The target is a bacterial (S)-ureidoglycine aminohydrolase cupin domain-containing protein.

Target sequence: MPSMYHQPPTAVTGPLEPRGQREGADSGDPQIAWTAFDSSDDVKVGVWEAAAGGWPIVNRENTETCYIISGRATITDDETGEKNEISAGHVVTFPKGWSGRWDVTETIRKVYCIAVPATDG

Starting nanobody, numbered sequentially along the chain: EVQLLESGGGLVQPGGSLRLSCAASGFIFSSYDMSWVRQAPGKGPEWVSGIRSGKGKAYYARSVEGRFTISRDNSKNTLYLQMNSLRAEDTAVYYCAKPKNQLYDFKDLKFLHRGQGTLVTVSS

Predicted starting complex, target first:
Amino acid sequence: MPSMYHQPPTAVTGPLEPRGQREGADSGDPQIAWTAFDSSDDVKVGVWEAAAGGWPIVNRENTETCYIISGRATITDDETGEKNEISAGHVVTFPKGWSGRWDVTETIRKVYCIAVPATDG
Amino acid sequence: EVQLLESGGGLVQPGGSLRLSCAASGFIFSSYDMSWVRQAPGKGPEWVSGIRSGKGKAYYARSVEGRFTISRDNSKNTLYLQMNSLRAEDTAVYYCAKPKNQLYDFKDLKFLHRGQGTLVTVSS
């Protein structure tokens, strides 16, 4: 019988663990920070932050839905060429297989939920 | 392709020391948190230690804290584990491990790439 998971609001708004530069950054020096929350083994949940800079995403491995707490980025969809600005209050889903890029213009913070394969028995 | 090549294992007496090394290639080493994972005979894998990317804050399992020291040299793409005050229960194959994605926790064993390992045997 699994129990629910929860975090206080301070876990969302408070300090995050620094993790270095975002892999694959091709503009700026986007430093990332994030803290993972306990959750079931079929999702990864946490809070993530990136400073200004840009990077591509190629053939995303897993679907991610996130809620933007603060900041600003332009998301370019490679399939359509469409550009969408995301900022506080947006709910955004990046499907498995998605390709595009992030261009962060103002330090952006999000709560993320990433679907992952369950543990093989 | 990600490659992690561990070395430095061997046979040592209780109370002894060993230094493990891991040569990494196929990814931007400095962008990833890294871990050491061990697996004793007949047991499941156990996270031992991890180090953050960049200048690298170090973290340890309670069973090894104060005895083991993790470090990294980003200029050489190399991860290290200095093991002091070794005990019989430290006997295991030790694996260098990299999260499959930069956003994955270095303690989450099921989402780590690991090398082939190096055997450490602690016995009289």

All structures and binding outcomes here are computed estimates, and none has been tested by experiment.

## Trial 1

What does Q102→L do in the nanobody's CDR3?

Predicted affinity is lower than for the start, which remains the running best. Q102 hydrogen-bonds to the backbone of target Q21 and E23 and rests against target I32. The variant cannot be placed reliably, but leucine's side chain cannot form those bonds, a likely cause of the loss.

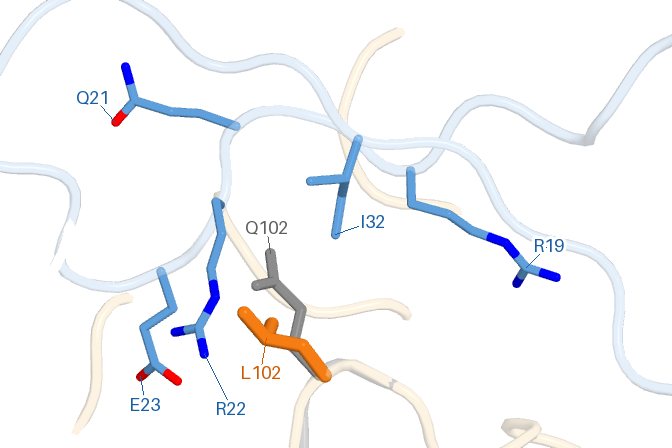
Q102→L overlaid on the earlier pose, with the old side chain gray, the new one orange, and target R19, Q21, R22, E23 and I32 blue. Only one of the repeated predictions is pictured each time, with dashes for its possible hydrogen bonds; a bond that most other predictions lack is treated as absent in the text.

## Trial 2

How does the neighboring replacement, L103→F, fare?

It underperforms in silico. L103 sits in a hydrophobic patch formed by target W34, W48, Y112 and I114. Phenylalanine is also hydrophobic, but its ring may be too bulky or rigid here, and its binding geometry is uncertain.

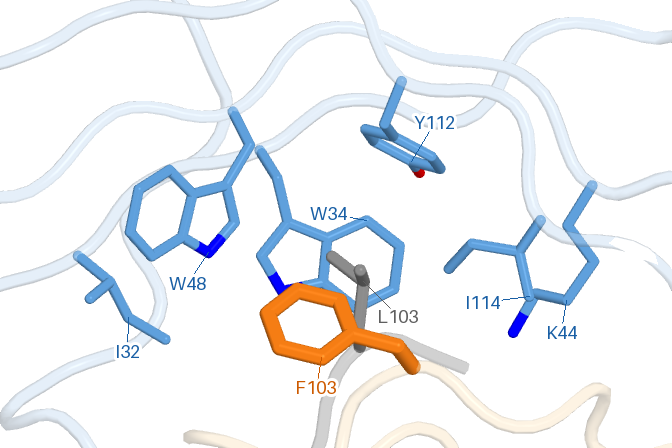
L103→F with target W34, W48, Y112 and I114.

## Trial 3

What follows from S31→N in CDR1?

The variant scores below the running best. S31 only grazes target R19, Q21 and E23, and the asparagine variant has no dependable bound model, so the contacts do not explain the drop.

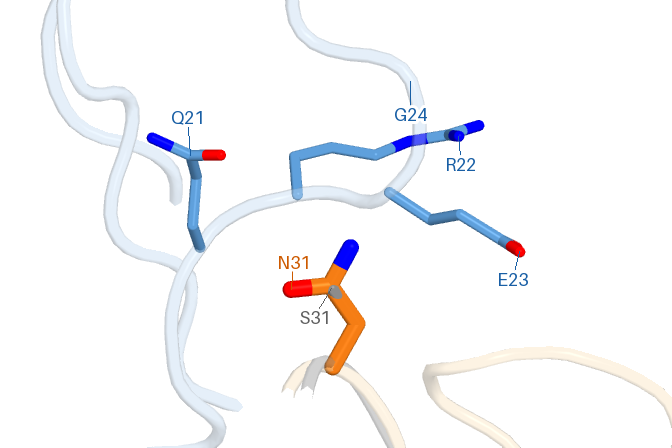
S31→N overlaid on the earlier pose, near target Q21, R22, E23 and G24.

## Trial 4

What is the effect of Q102→D?

Predicted affinity is lower. The new contacts are uncertain, but aspartate is shorter than glutamine and lacks its hydrogen-bond donor, so it probably cannot maintain the bonds to the backbone of target Q21 and E23.

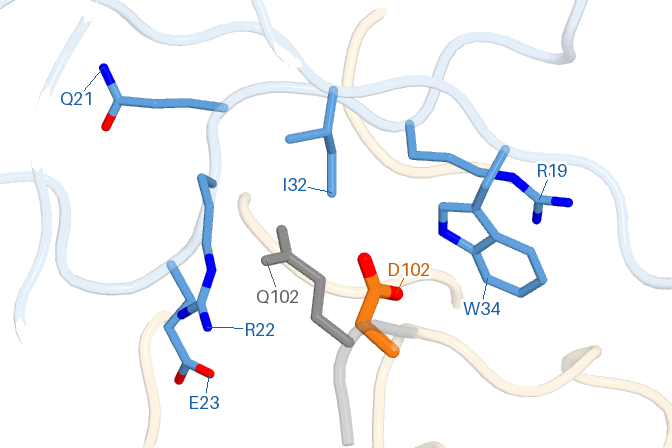
Q102→D overlaid on the earlier pose, with target Q21, R22, E23 and I32.

## Trial 5

How does Y104→L in CDR3 compare with the running best?

It scores below it. Y104 lies against target K44 and hydrogen-bonds to target N62. Leucine has neither the ring nor the hydroxyl, and either loss could matter, though the variant's placement is too uncertain to tell.

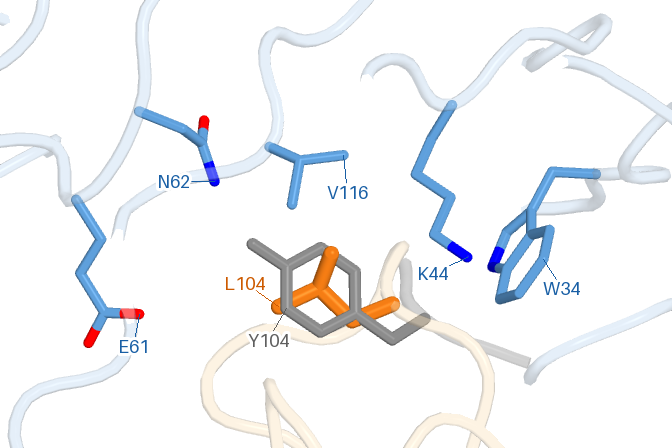
Y104→L with target W34, K44, N62 and V116.

## Trial 6

What happens with Q102→E?

This replacement underperforms in silico and leaves the binding mode unclear. Glutamate has nearly glutamine's shape but is charged and lacks the amide NH₂. Length alone therefore seems insufficient, and the backbone of target Q21 and E23 probably needs a donor.

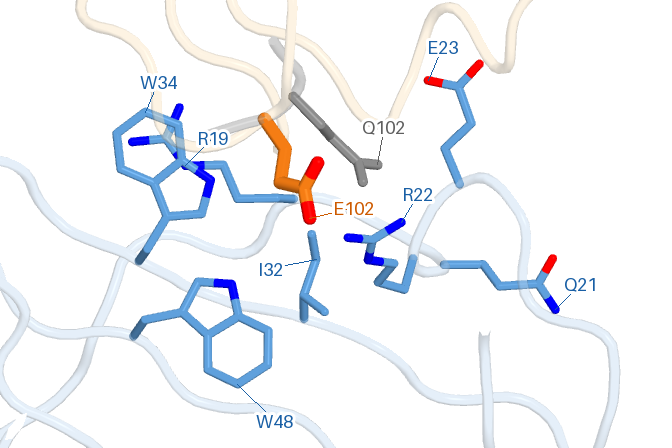
Q102→E with target Q21, R22, E23 and I32.

## Trial 7

Where does K110→R in CDR3 rank?

It scores about level with the running best and is not kept. The lysine contacts target T119, whereas the arginine lies near the similarly charged target K44. Neither difference appears to count for much overall.

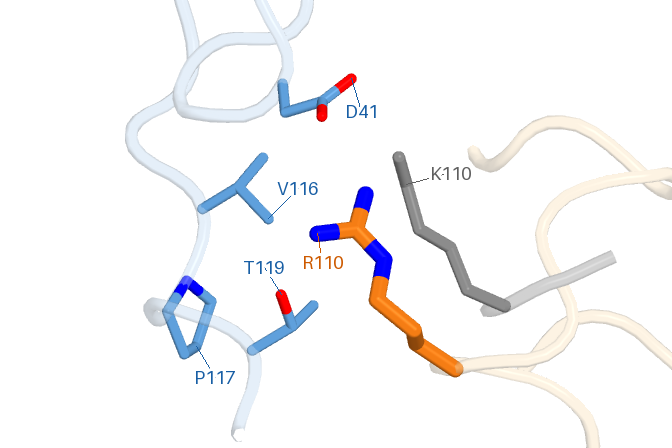
Nanobody K110→R with target D41, V116, P117 and T119.

## Trial 8

What comes of combining S31→V/Y32→A/D108→G?

Predicted affinity is far lower, and no trustworthy bound arrangement emerges. S31 makes only glancing contact, but Y32 both touches and hydrogen-bonds to target E23, and D108 forms a salt bridge with target K44. Removing those two side chains plausibly weakens the hold of CDR1 and CDR3 at once, although no single replacement can be blamed.

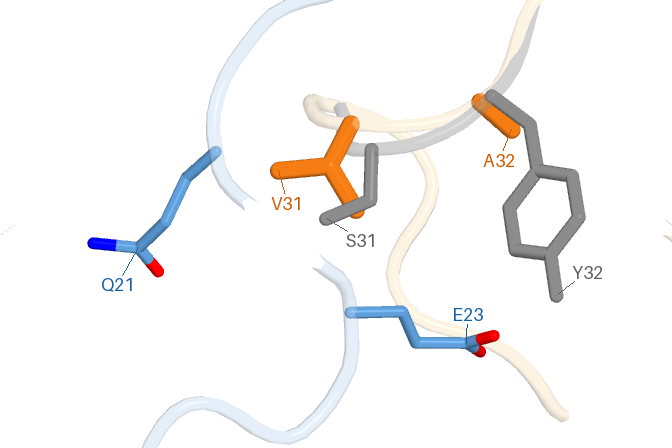
S31→V/Y32→A overlaid on the earlier pose, with target Q21 and E23.

## Trial 9

How does CDR3 respond to Q102→E/L103→Y/F111→Y?

The combination underperforms in silico, with its contacts unresolved. Q102→E is already unfavorable alone. The tyrosines add bulk and polarity where L103 meets the hydrophobic patch and F111 leans on target K44 and V116, but their share cannot be separated.

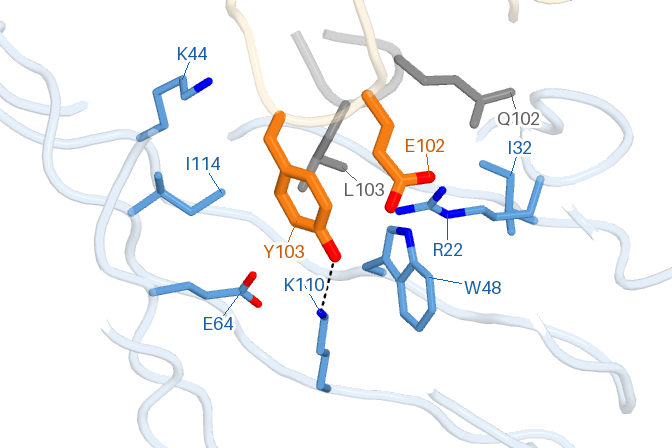
Q102→E/L103→Y with target R22, I32, K44, W48 and I114.

## Trial 10

What does Y32→I/S53→R/D105→R do across the three CDRs?

It scores below the running best. Y32 hydrogen-bonds to target E23 and S53 to the backbone of target R19, while D105 just brushes target W34. Lost hydroxyls or added positive charge near target R19 could be responsible, but the variant's modeled position is too doubtful to decide.

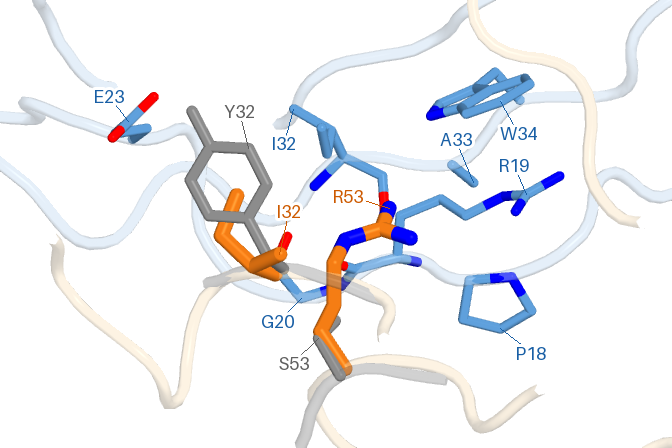
Y32→I/S53→R overlaid on the earlier pose, with target P18, R19, G20 and E23.

## Trial 11

How does Q102→G perform?

Predicted affinity is lower, and the complex is poorly defined. Glycine has no side chain to reach target I32 or the backbone of target Q21 and E23. Together with the leucine, aspartate and glutamate results, this suggests that glutamine's amide is what matters.

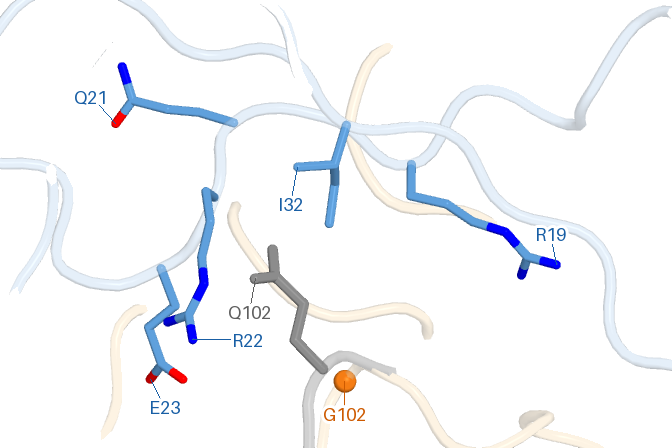
Q102→G overlaid on the earlier pose, with target Q21, R22, E23 and I32.

## Trial 12

What is the result of R52→Y in CDR2?

Predicted affinity is far higher, and this variant becomes the running best. R52 forms a salt bridge with target E17 but also sits close to the positive target R19. Y52 lies against both and hydrogen-bonds to target R19.

Elsewhere, nanobody K57 takes up a salt bridge with target E17, while nanobody S31 and D33 settle against target E23 and R19, respectively. The gain probably comes from relieving repulsion and adding close contact while target E17 still has a charged partner.

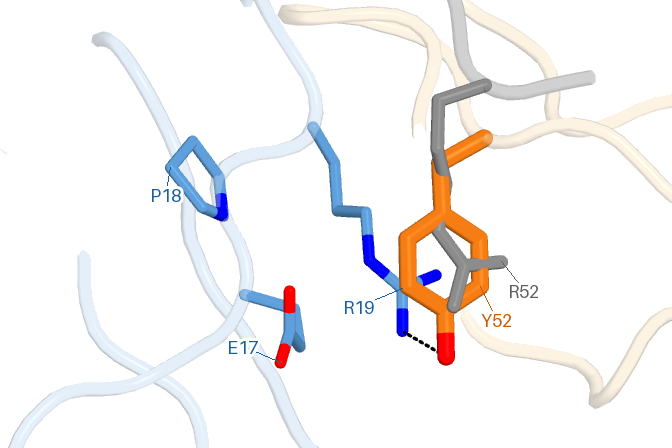
R52→Y with target E17, P18 and R19.

## Trial 13

With Y52 in place, what does I28→T/Q102→D/F111→Y do?

It scores far below the running best and cannot be positioned with confidence. Beforehand, I28 skims target E23 and G24, F111 contacts target K44 and V116, and Q102 makes its bonds to the target backbone while touching target R22, E23 and I32. Q102→D is a suspect because it is unfavorable alone, but the others may contribute.

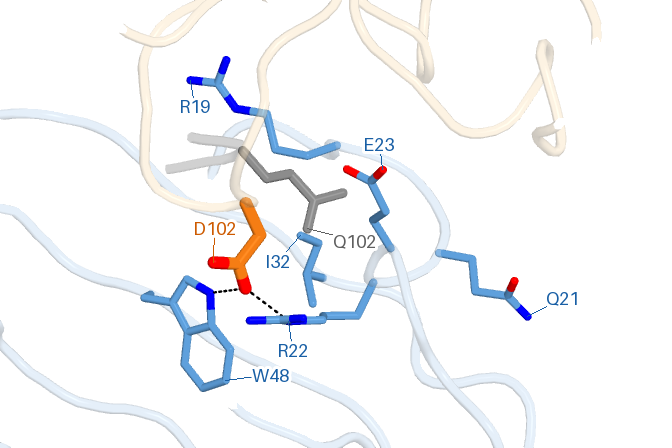
Q102→D with target Q21, R22, E23 and I32.

## Trial 14

How does S30→D in CDR1 fare?

Predicted affinity is essentially unchanged, and S30 stays. Serine and aspartate alike make only marginal contact with target R19, so the added negative charge apparently finds no useful partner.

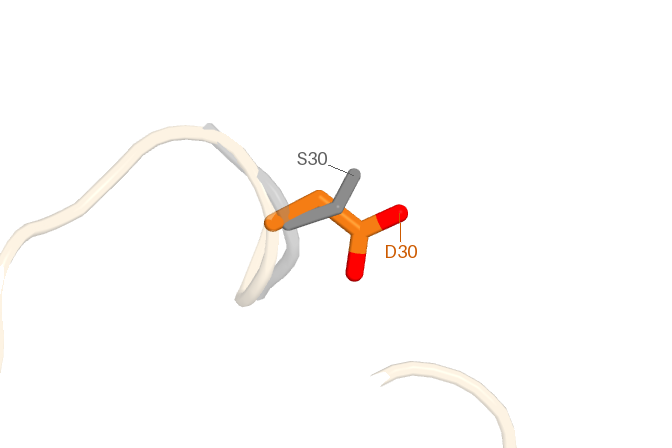
S30→D, with no target residue close enough to be drawn.

## Trial 15

What follows from I28→T/K55→S/D105→E?

The variant outperforms the running best in silico, and all three replacements are carried forward. Where I28 scarcely reaches target E23, T28 contacts it and forms a backbone hydrogen bond. The longer E105 rests on target W34 and A36, which D105 only brushes. S55 largely gives up the lysine's contact with target P18.

Nanobody Q102 gains a backbone hydrogen bond to target W34 but loses its close packing with target E23. At target R19, the hydrogen bond from Y52 and the packing from D33 disappear. The new contacts plausibly outweigh these losses, though no replacement can be credited individually.

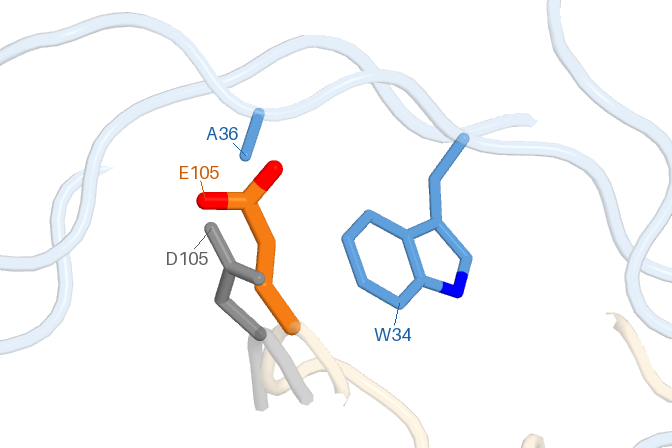
D105→E with target W34 and A36.

## Trial 16

What does L103→Y do on its own?

It underperforms the running best in silico. L103 nestles against target W34, W48 and Y112. Of these, tyrosine retains only W48, while adding a hydrogen bond to target R22. As with phenylalanine, an aromatic ring seems to fit this patch less well than leucine.

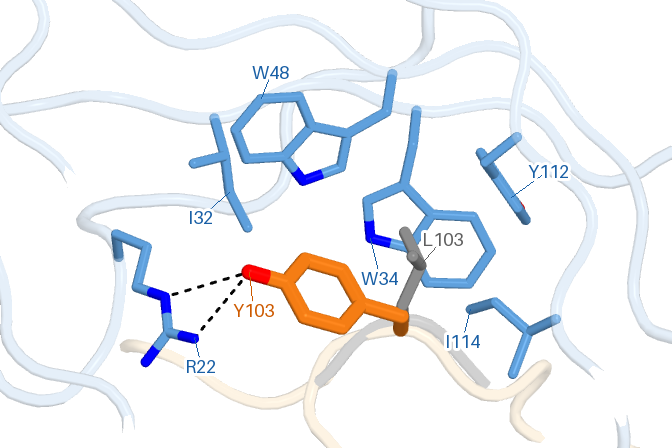
L103→Y with target R22, W34, W48 and Y112.

## Trial 17

Where does T28→D/G54→A/Y104→I rank?

It scores below the running best. A54 gains contact with target P18 and R19, but D28 loses the threonine's hold on target E23, perhaps through charge repulsion. I104 merely grazes target W34, giving up the tyrosine's contacts with target K44 and N62.

Nanobody Q102 regains packing with target E23, yet S31 loses its interactions with target Q21 and E23, and L103 its contact with target W48. The losses seem to dominate, though their source is not isolated.

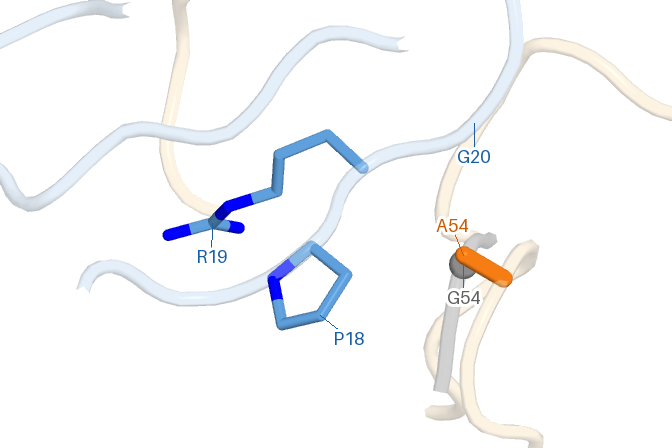
G54→A with target P18, R19 and G20.

## What the predictions favor

The overall best design comes from trial 15 and carries I28→T/R52→Y/K55→S/D105→E. Its predicted affinity is far higher than the start's, and its interface is modeled with moderate confidence.

Final sequence: EVQLLESGGGLVQPGGSLRLSCAASGFTFSSYDMSWVRQAPGKGPEWVSGIYSGSGKAYYARSVEGRFTISRDNSKNTLYLQMNSLRAEDTAVYYCAKPKNQLYEFKDLKFLHRGQGTLVTVSS

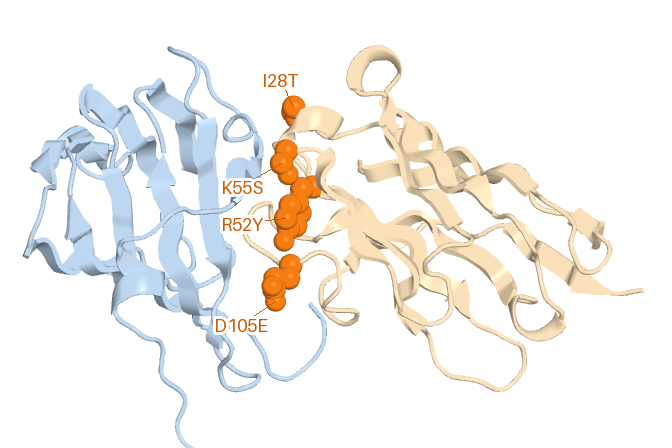
The final complex, with the target pale blue, the nanobody pale orange and side chains that differ from the start as orange spheres.

In CDR3, the predictions favor glutamine at 102 to bond with the backbone of target Q21 and E23, leucine at 103 for target W34, W48 and Y112, and tyrosine at 104 for target K44 and N62. Nanobody E105 contacts target W34 and A36, D108 pairs with target K44, and F111 covers target K44 and V116, although these three positions vary only in combinations.

In CDR2, the clearest preference is for tyrosine at 52 against target E17 and R19, with nanobody K57 and CDR1's D33 supplying the salt bridges. The polar T28, S31, Y32 and S53 of the nanobody line the target stretch from R19 to E23.

The predictions argue against arginine at nanobody position 52, asparagine at 31, acidic, aliphatic or absent side chains at 102, aromatic rings at 103 and aliphatic residues at 104. S30→D and K110→R offer no predicted advantage.